# Reading a nanobody interface on a phosphatase domain

The target is a phosphotyrosine protein phosphatase I domain-containing protein from Cucujiformia, and the sequence here may be just one domain of it. The site spans its amino-terminal segment, a strand and neighbouring helices. The binder is a 125-residue nanobody.

Target sequence: MQIEDEDFLEFDYIFGMDDKNISNLKGQQPPESRAKILLLGDFDPEGDKIIRDPYYDSGSEGFEKCYQQCVRSCNGFLDQLEQGKI

Starting nanobody: QVQLVESGGGSVQAGGSLRLSCAASGQTDGIGSIGWFRQAPGKEREGVAALRLFRGSTYYADSVKGRFTVSLDNAKNTVYLQMNSLKPEDTALYYCAARRLLPRSPSGLLVKTYWGQGTQVTVSA

Backbone model:
């Protein structure tokens, strides 16, 4: 939520967690920004593309799943970057 | 912002060794990957070796496995590439690159790649 206008100009990629998050980011993006807005879960090697907000879950299981999805997706993305594929 | 400064390039005969350095400064929090790319004239830039800081592991291209070693000196914020058994095909401009990942509330992740200026490595037959 607290993404700044300057972030759209500074960063190369801005990842959202689900489709609503992507839509909000695209609506917030200034016209001069060239940052790529992508779904983080697209880089999950297990194919779990949507990282759901666990806010309303009881217990810790929803937060743990979200954490593991984020870790896998970040690592998958970084693997592609280090190999030069993107 | 992150600044990356490479050094240690030069000319060496085949079979020789060189050690490249990449000194990182500035806002280094959130770096999840730092490593080396190279580009020879007329060829695409390719990944060579990287430290995967989130996993604590390394990546090596097949062409350099067993000959090159990437390492980190945390106290100096410096990444090294030890290049042994150098071959003429290793001749290239070598770049350091770092990927910084910053979470934003409630659900955003910002990523920026920082590049050094490059350091030339030339291996003569």
């Amino acid at each position: 939520m607290q993404i700044e206008d300057e972030d759209f100009l500074e960063f190369d990629y801005i990842f959202g967690m689900d489709d609503k998050n992507i839509s909000n980011l695209k609506g917030q993006q200034p016209p001069e920004s060239r940052a790529k807005i992508l779904l983080l879960g697209d880089f999950d090697p297990e194919g779990d593309k949507i990282i759901r907000d666990p806010y309303y879950d009881s217990g810790s299981e929803g937060f743990e799943k979200c954490y593991q999805q984020c870790v896998r997706s970040c690592n998958g993305f970084l693997d592609q970057l280090e190999q030069g594929k993107i | 912002q992150v600044q990356l400064v490479e050094s240690g390039g030069g000319s060496v005969q085949a079979g020789g060794s060189l050690r490249l350095s990449c000194a990182a400064s500035g806002q280094t929090d959130g770096i999840g990957s730092i490593g080396w790319f190279r580009q020879a004239p007329g060829k695409e830039r390719e990944g060579v070796a990287a430290l995967r800081l989130f996993r604590g592991s390394t990546y090596y291209a097949d062409s350099v496995k067993g000959r090159f070693t990437v390492s980190l000196d945390n106290a100096k914020n410096t990444v090294y590439l030890q290049m042994n058994s150098l071959k003429p095909e290793d001749t290239a401009l070598y770049y350091c690159a770092a990927r910084r990942l910053l979470p934003r509330s409630p659900s955003g992740l910002l990523v920026k790649t920082y590049w050094g200026q490059g350091t030339q490595v030339t291996v003569s037959a």

Every structure here is modelled, so read every effect on binding as a prediction rather than a measurement. Residues are numbered sequentially along each chain, not by an antibody scheme.

At the start, the binder's CDR3 loop pairs its backbone with the target strand from Asp12 to Phe15. CDR1 and CDR2 face the target helix carrying Asn75, Leu78, Asp79 and Glu82. Each variant mutates the running best and is compared with it.

## The strand and the helix

Binder Val111 pairs with the backbone of target Asp12 and Tyr13 and rests against Tyr13, Phe15 and Phe77. How would you characterise the outcome of p.Val111Leu?

Prediction: improved binding. Leucine keeps those contacts and also reaches target Leu81. It may fit this hydrophobic patch better, though the added contact need not be the cause. This variant becomes the running best.

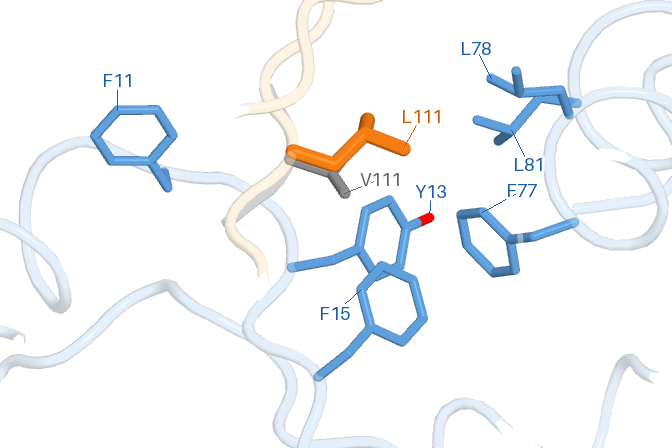
Close-up of p.Val111Leu with target Tyr13, Phe15, Phe77 and Leu81, showing the old side chain in gray, the new in orange and target residues in blue. In every panel, a dashed line is a polar contact in that particular model; the description keeps to bonds found in a majority of the models.

Binder Ser33 only grazes target Leu78 and Glu82. Is p.Ser33Arg positive, negative or null for affinity?

Prediction: negative, most likely. Arginine meets target Leu78, hydrogen-bonds to Asn75 and forms salt bridges with Asp79 and Glu82. However, binder Phe37, Ala50 and Arg52 all lose their packing against target Glu82, suggesting that the long side chain crowds its neighbours. Serine stays.

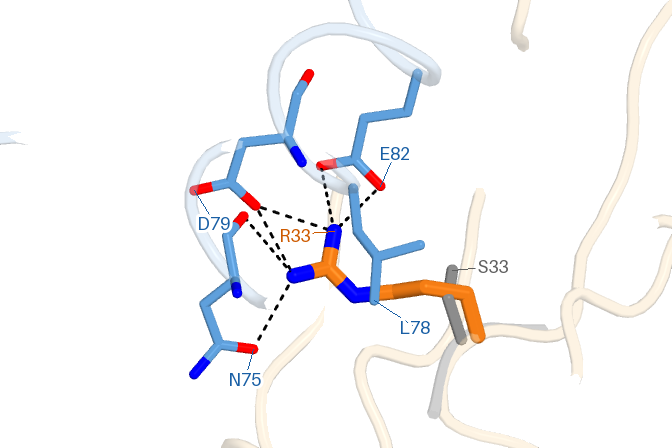
Close-up of p.Ser33Arg with target Asn75, Leu78, Asp79 and Glu82.

Binder Leu101 touches target Cys74 and Leu78, while binder Arg104 lies along target Met1 to Ile3 and forms a salt bridge with Asp7. What impact do p.Leu101Met and p.Arg104Lys have together?

Prediction: binding strength is essentially unaffected. Methionine keeps only target Cys74, while lysine preserves arginine's contacts, probably because it too is long and positive. The pair is set aside.

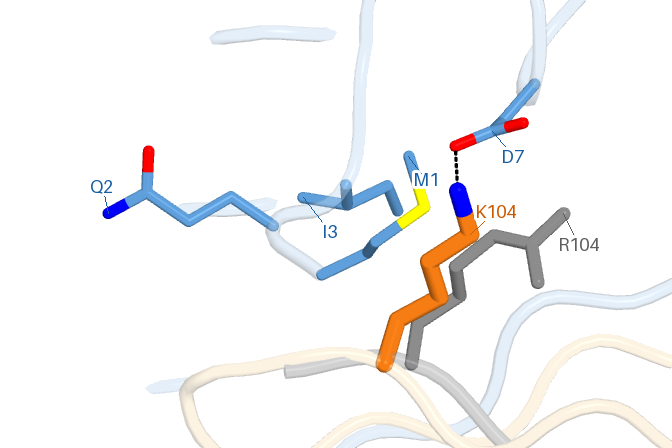
Close-up of p.Arg104Lys with target Met1, Gln2, Ile3 and Asp7.

Binder Tyr59 rests on target Glu82 and Gln83. Binder Leu109 pairs with the backbone of target Phe15 and touches Phe15 and Leu40. What is the outcome of p.Tyr59Phe with p.Leu109Met?

Prediction: greatly impaired binding. The new residues lose target Gln83 and Leu40 respectively, and binder Phe54 and Leu101 leave target Leu78. These losses do not clearly explain so large a drop, and this variant cannot separate the mutations. Both are dropped.

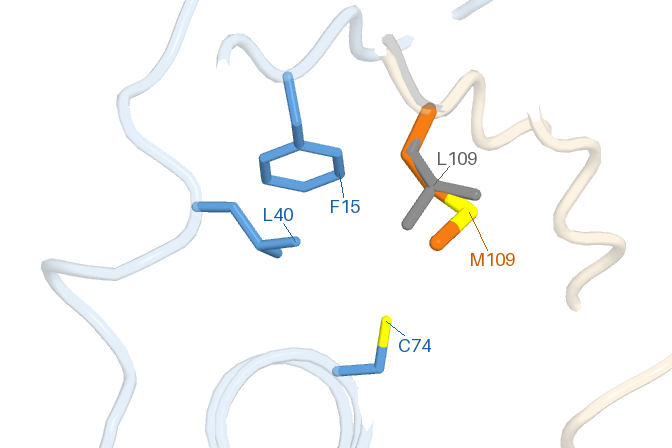
Close-up of p.Leu109Met with target Phe15, Leu40 and Cys74.

## Along the CDR3 loop

Binder Ser107 touches target Met17, and binder Gly108 brushes target Phe15 and Met17. How would you rate p.Ser107Gly with p.Gly108Ile for affinity?

Prediction: null, most likely. Glycine makes a backbone hydrogen bond with target Met17, and isoleucine reaches target Asn21 and Leu25. Binder Arg52, Phe54 and Leu101 each lose helix packing, which may offset the gains. The running best stands.

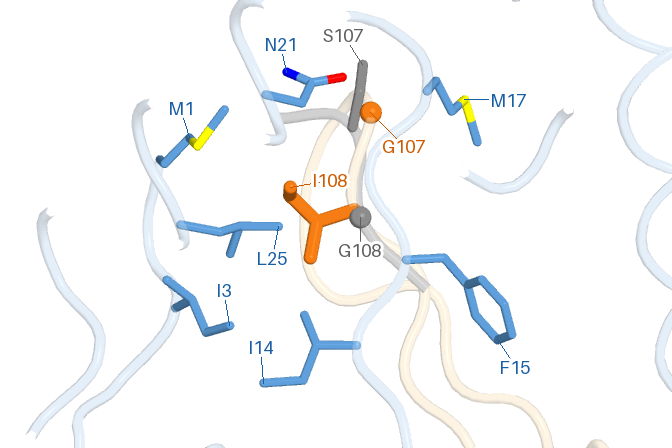
Close-up of p.Ser107Gly and p.Gly108Ile with target Met17, Asn21 and Leu25.

Binder Arg99 lies against target Leu78 and Leu81, hydrogen-bonding to the latter's backbone. What impact does p.Arg99Phe have when joined by p.Ser107Gly, beside target Met17?

Prediction: binding strength increases. Phenylalanine gives up the hydrogen bond but covers target Leu78, Leu81 and Glu82, while glycine makes only glancing contact. An aromatic ring plausibly suits those leucines better than a charged group, though its contribution is not isolated. Both mutations are carried forward.

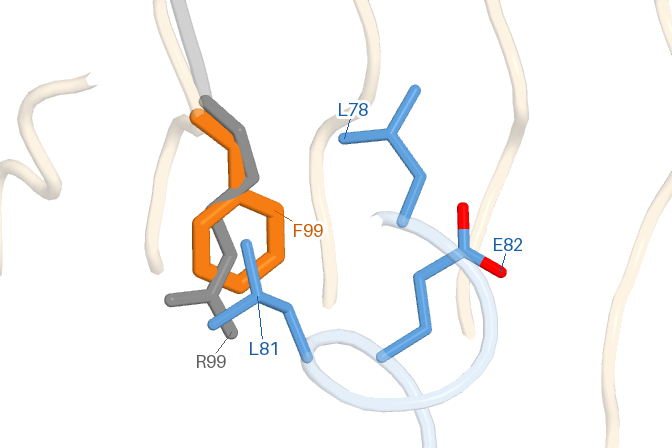
Close-up of p.Arg99Phe with target Leu78, Leu81 and Glu82.

Binder Arg104 still meets target Met1 to Ile3 and Asp7, and binder Gly108 skims target Phe15. How would you characterise p.Arg104Lys with p.Gly108Ile?

Prediction: improved binding. Lysine keeps the salt bridge, isoleucine settles against target Asn21 and Leu25, and binder Gly107 gains a backbone bond to target Met17. The added packing may outweigh contacts lost at the target's amino terminus. Each mutation appeared earlier in a neutral pair, so context seems to matter. Both join the running best.

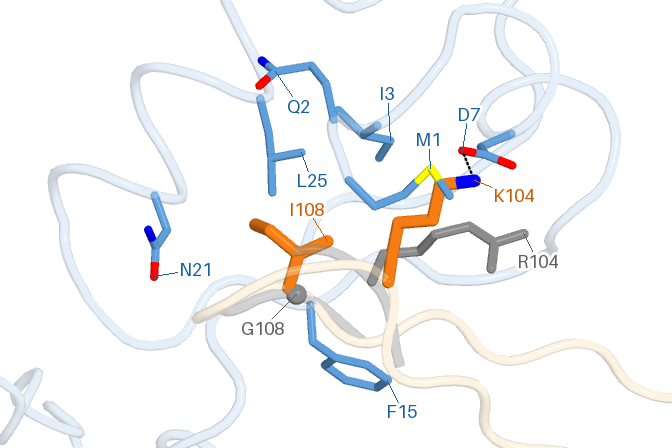
Close-up of p.Arg104Lys and p.Gly108Ile with target Ile3, Asp7, Asn21 and Leu25.

Binder Gly107 now bonds to the backbone of target Met17. Is p.Gly107Thr positive, negative or null?

Prediction: null, most likely. Threonine loses that bond and only skims the surface. Gains elsewhere, such as binder Ile108 touching target Ile3, may compensate. Glycine stays.

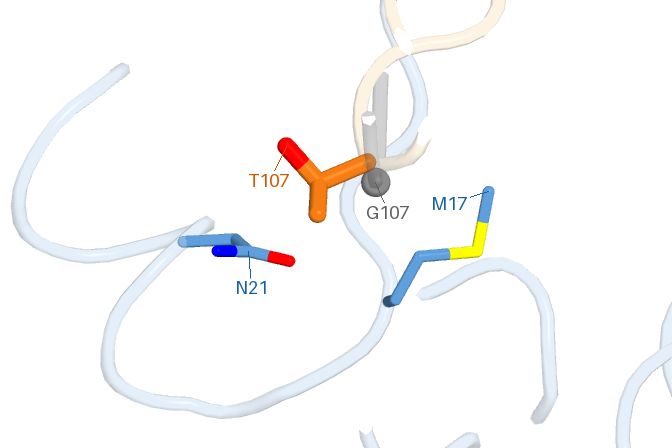
Close-up of p.Gly107Thr with target Met17 and Asn21.

## CDR2 and the paired strand

Binder Phe54 has no stable target contact in the running best. What does p.Phe54Val do to binding strength?

Prediction: binding strength is about the same. Valine finds no lasting partner either, so this position probably contributes little. The mutation is not kept.

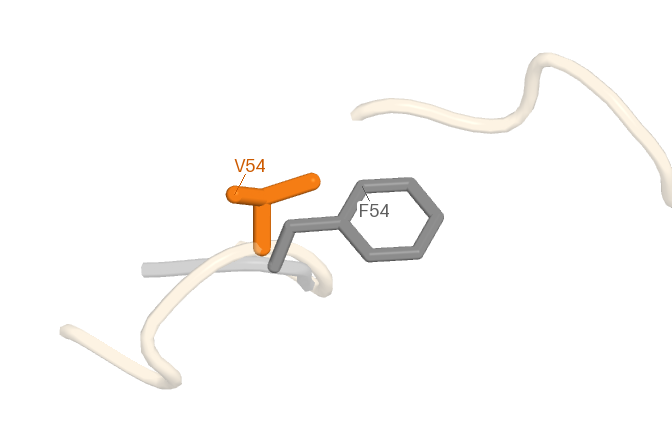
Close-up of p.Phe54Val, with no target residue near enough to draw.

Binder Leu111 pairs with the target strand amid target Tyr13, Phe15, Phe77 and Leu81. What outcome would you expect from p.Leu111Glu?

Prediction: roughly unchanged binding. Glutamate loses target Phe15 and brings its negative charge near target Asp12, which would normally be unfavourable. The backbone bonds survive and may be what matters most here. Leucine stays.

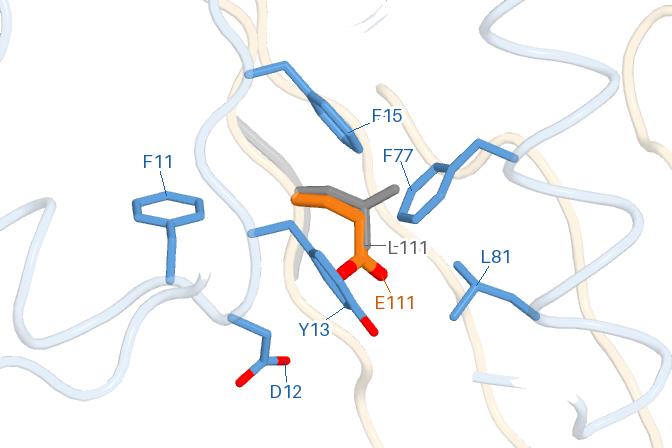
Close-up of p.Leu111Glu with target Asp12, Tyr13, Phe15 and Phe77.

Binder Gly107 bonds to target Met17, and binder Leu109 contacts target Phe15 and Leu40. How would you rate p.Gly107Ile with p.Leu109Trp?

Prediction: negative, most likely. Isoleucine touches target Met17 and Asn21 but loses the backbone bond, and tryptophan trades target Leu40 for Met17 and Cys74. Their combined bulk may shift the loop. Neither is kept.

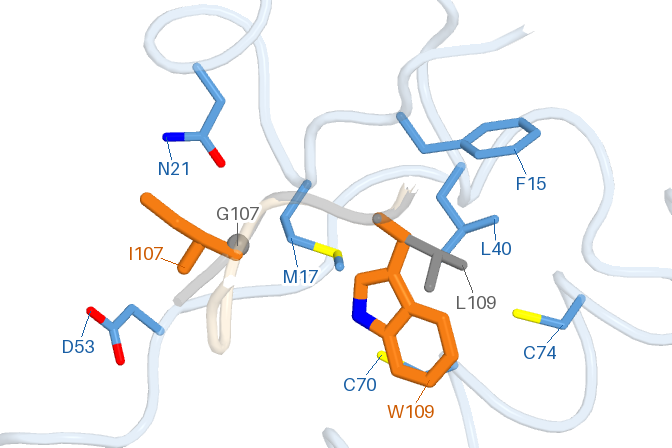
Close-up of p.Gly107Ile and p.Leu109Trp with target Phe15, Met17, Asn21, Leu40 and Cys74.

Binder Tyr59 lies on target Glu82 and Gln83, and binder Leu111 on the target's aromatic patch and Leu81. What is the impact of p.Tyr59Phe with p.Leu111Ile?

Prediction: binding strength is essentially unaffected. Phenylalanine keeps tyrosine's contacts, and isoleucine loses only target Leu81. The tyrosine hydroxyl looks dispensable, which casts suspicion on p.Leu109Met for the earlier drop, although the background has since changed. The running best stands.

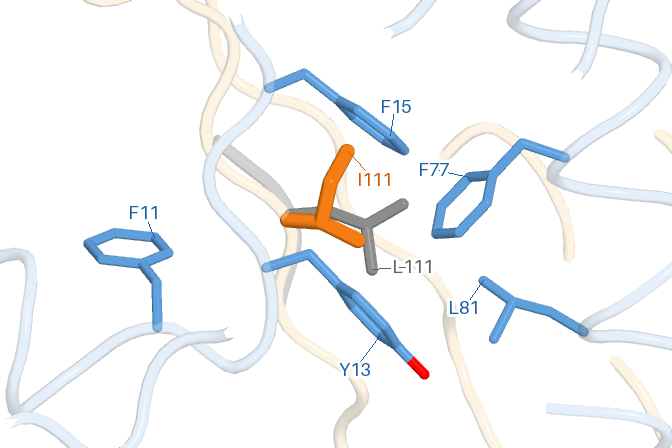
Close-up of p.Leu111Ile with target Tyr13, Phe15, Phe77 and Leu81.

## From the amino terminus to the helix

Binder Ser105 scarcely reaches target Met1. How would you characterise p.Ser105Leu combined with p.Leu111Ile, again at the aromatic patch?

Prediction: roughly unchanged binding. Binder Leu105 lies along target Met1 to Ile3, while binder Ile111 again misses target Leu81. Packing against a possibly mobile chain end may be worth little. The pair is set aside.

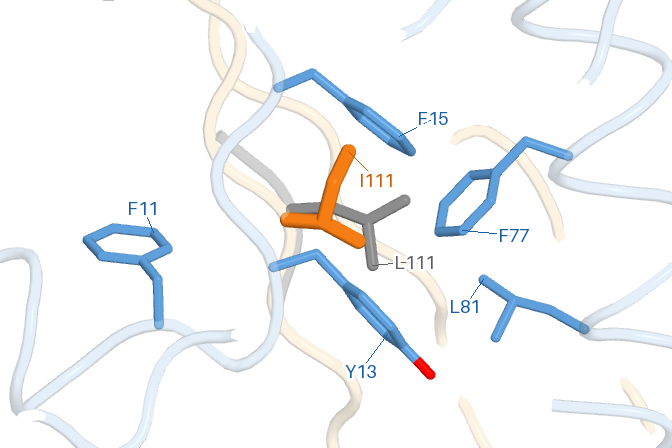
Close-up of p.Leu111Ile with target Phe11, Tyr13, Phe15, Phe77 and Leu81.

Binder Lys112 leans on target Phe11. Is p.Lys112Val positive, negative or null for affinity?

Prediction: strongly negative, most likely. Valine still touches target Phe11, and although binder Leu101 loses target Cys74, the contacts do not explain the size of the drop. Lysine's charge may complement nearby target Glu10 and Asp12. Lysine stays.

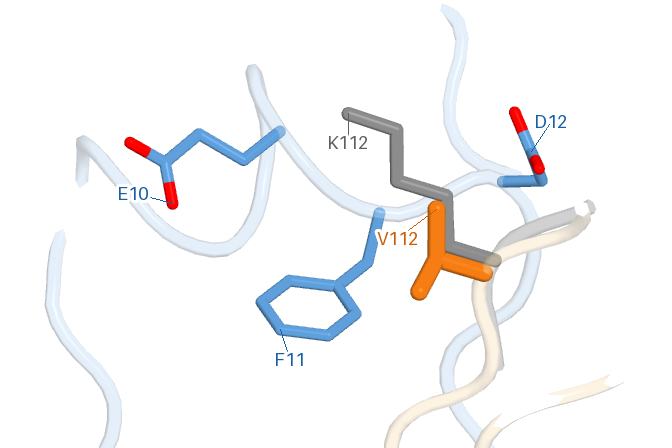
Close-up of p.Lys112Val with target Glu10, Phe11 and Asp12.

Binder Ser33 now hydrogen-bonds to target Glu82, and binder Arg55 to target Asn75. What impact do p.Ser33Gly and p.Arg55Lys have?

Prediction: binding strength decreases sharply. Both hydrogen bonds disappear, and binder Leu101 leaves target Cys74 and Leu78. The hold on the helix probably loosens, through either mutation or both. Neither is kept.

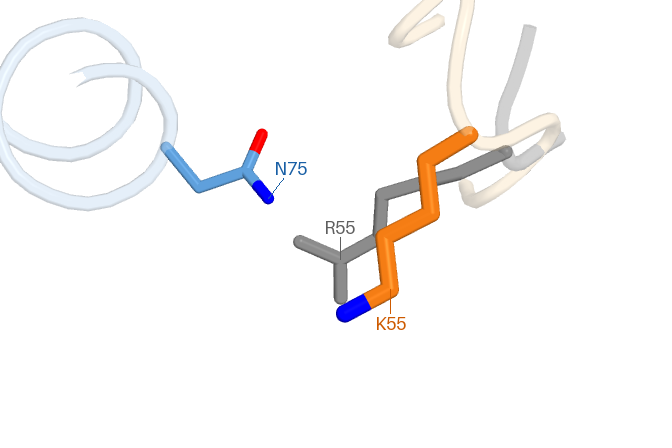
Close-up of p.Arg55Lys with target Asn75.

Return to binder Leu111, against target Tyr13, Phe15, Phe77 and Leu81. What is the outcome of p.Leu111Ala?

Prediction: roughly unchanged binding. Alanine loses target Phe15 and Leu81 but keeps the backbone pairing. That again suggests a tolerant position in this background, and leaves leucine's earlier advantage over valine unexplained. Leucine remains.

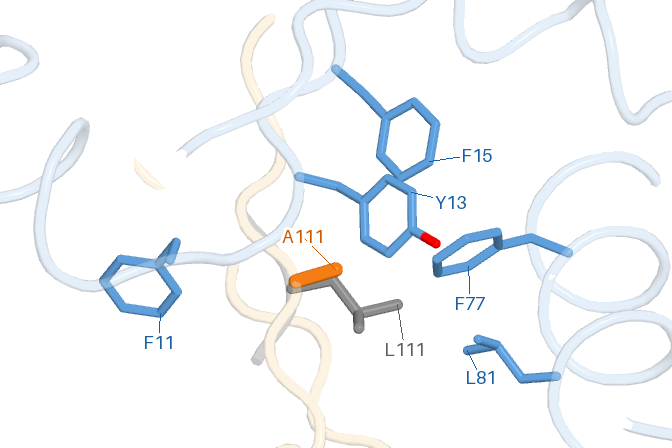
Close-up of p.Leu111Ala with target Tyr13, Phe15, Phe77 and Leu81.

Binder Ser105 still only brushes target Met1. How would you rate p.Ser105Glu?

Prediction: null, most likely. Glutamate touches target Gln2 and hydrogen-bonds to the backbone of Ile3, perhaps merely replacing bonds to water. Serine stays.

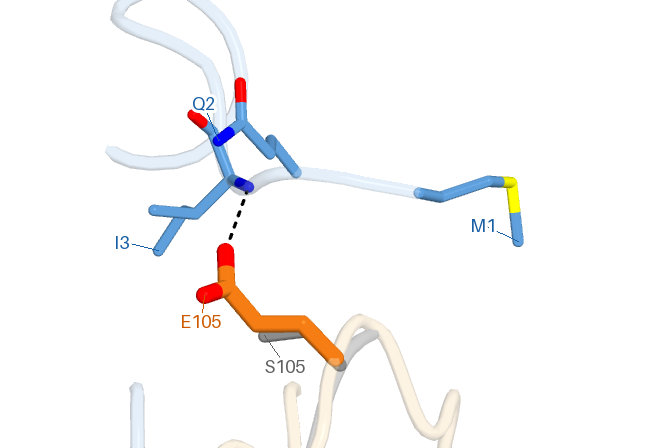
Close-up of p.Ser105Glu with target Met1, Gln2 and Ile3.

With binder Gly107 bonded to target Met17 and binder Leu109 against target Phe15 and Leu40, what impact do p.Gly107Thr and p.Leu109Ile have?

Prediction: binding strength is about the same. Threonine loses the backbone bond. Isoleucine swaps target Leu40 for Met17 while holding Phe15, so the Leu40 contact appears inessential. The pair is not kept.

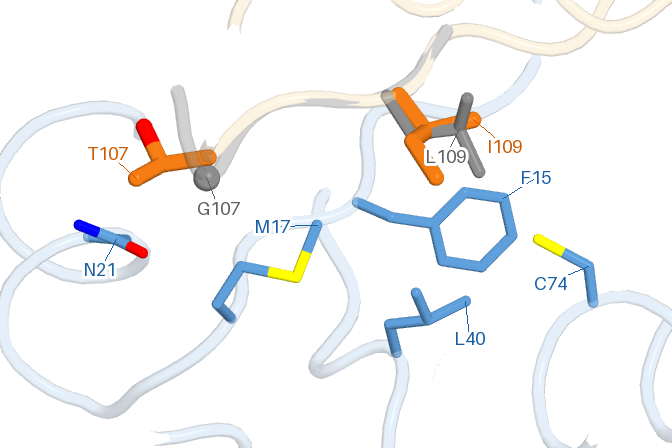
Close-up of p.Gly107Thr and p.Leu109Ile with target Phe15, Met17, Asn21 and Leu40.

Binder Gly32 grazes target Leu78, and binder Ser33 hydrogen-bonds to target Glu82. How would you characterise p.Gly32Met with p.Ser33Lys?

Prediction: greatly impaired binding. Methionine adds no firm contact. Lysine reaches target Leu78 and forms a salt bridge with Glu82, but binder Ala50 and Phe99 lose that glutamate. Crowding is plausible, as with arginine, though replacing the flexible glycine may also contribute. Both are dropped.

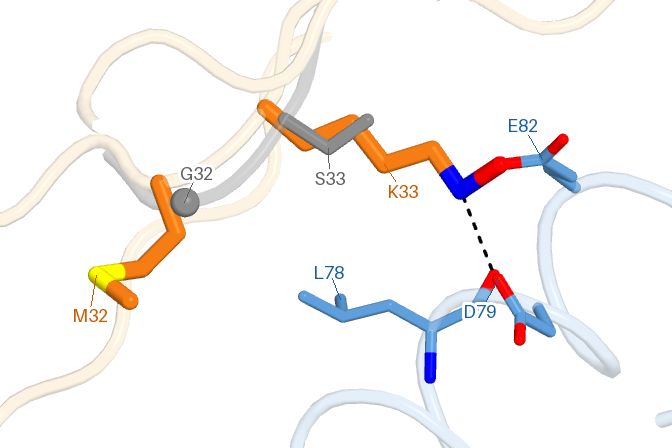
Close-up of p.Gly32Met and p.Ser33Lys with target Leu78, Asp79 and Glu82.

## The whole interface

The overall best carries p.Arg99Phe, p.Arg104Lys, p.Ser107Gly, p.Gly108Ile and p.Val111Leu. It is predicted to bind far better than the starting nanobody, and its interface is modelled with confidence.

Final nanobody: QVQLVESGGGSVQAGGSLRLSCAASGQTDGIGSIGWFRQAPGKEREGVAALRLFRGSTYYADSVKGRFTVSLDNAKNTVYLQMNSLKPEDTALYYCAAFRLLPKSPGILLLKTYWGQGTQVTVSA

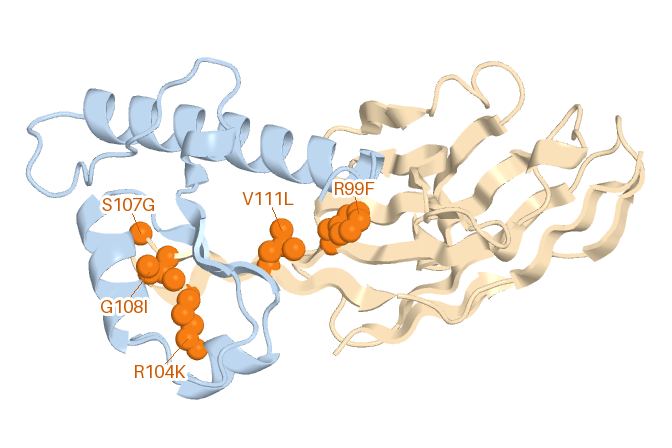
The final complex, with the target in pale blue, the binder in pale orange and side chains that differ from the start as orange spheres.

What does this target want from a binder? Along its strand, the predictions favor backbone pairing through binder positions 109 and 111, with leucine or isoleucine at 109 and lysine at 112. Leucine is preferred to valine at 111, although the final background also tolerates isoleucine, alanine and glutamate. Nearby, the favored combination has binder Gly107 beside target Met17, hydrophobic binder Ile108 against target Asn21 and Leu25, and a positive residue at binder position 104 facing target Asp7.

On the helix, the predictions favor designs with aromatic binder Phe99 over target Leu78 and Leu81, and small, polar binder Ser33 beside target Glu82. Binder Arg52 and Arg55 supply further polar contacts to this acidic face.

The predictions argue against long positive side chains at binder position 33 and valine at 112. Methionine or tryptophan at 109, and glycine at 33 with lysine at 55, also warrant caution, though that evidence comes from paired mutations. Extra contacts from position 105 bring no predicted gain, and even a new salt bridge can accompany a predicted loss when its neighbours give up their packing.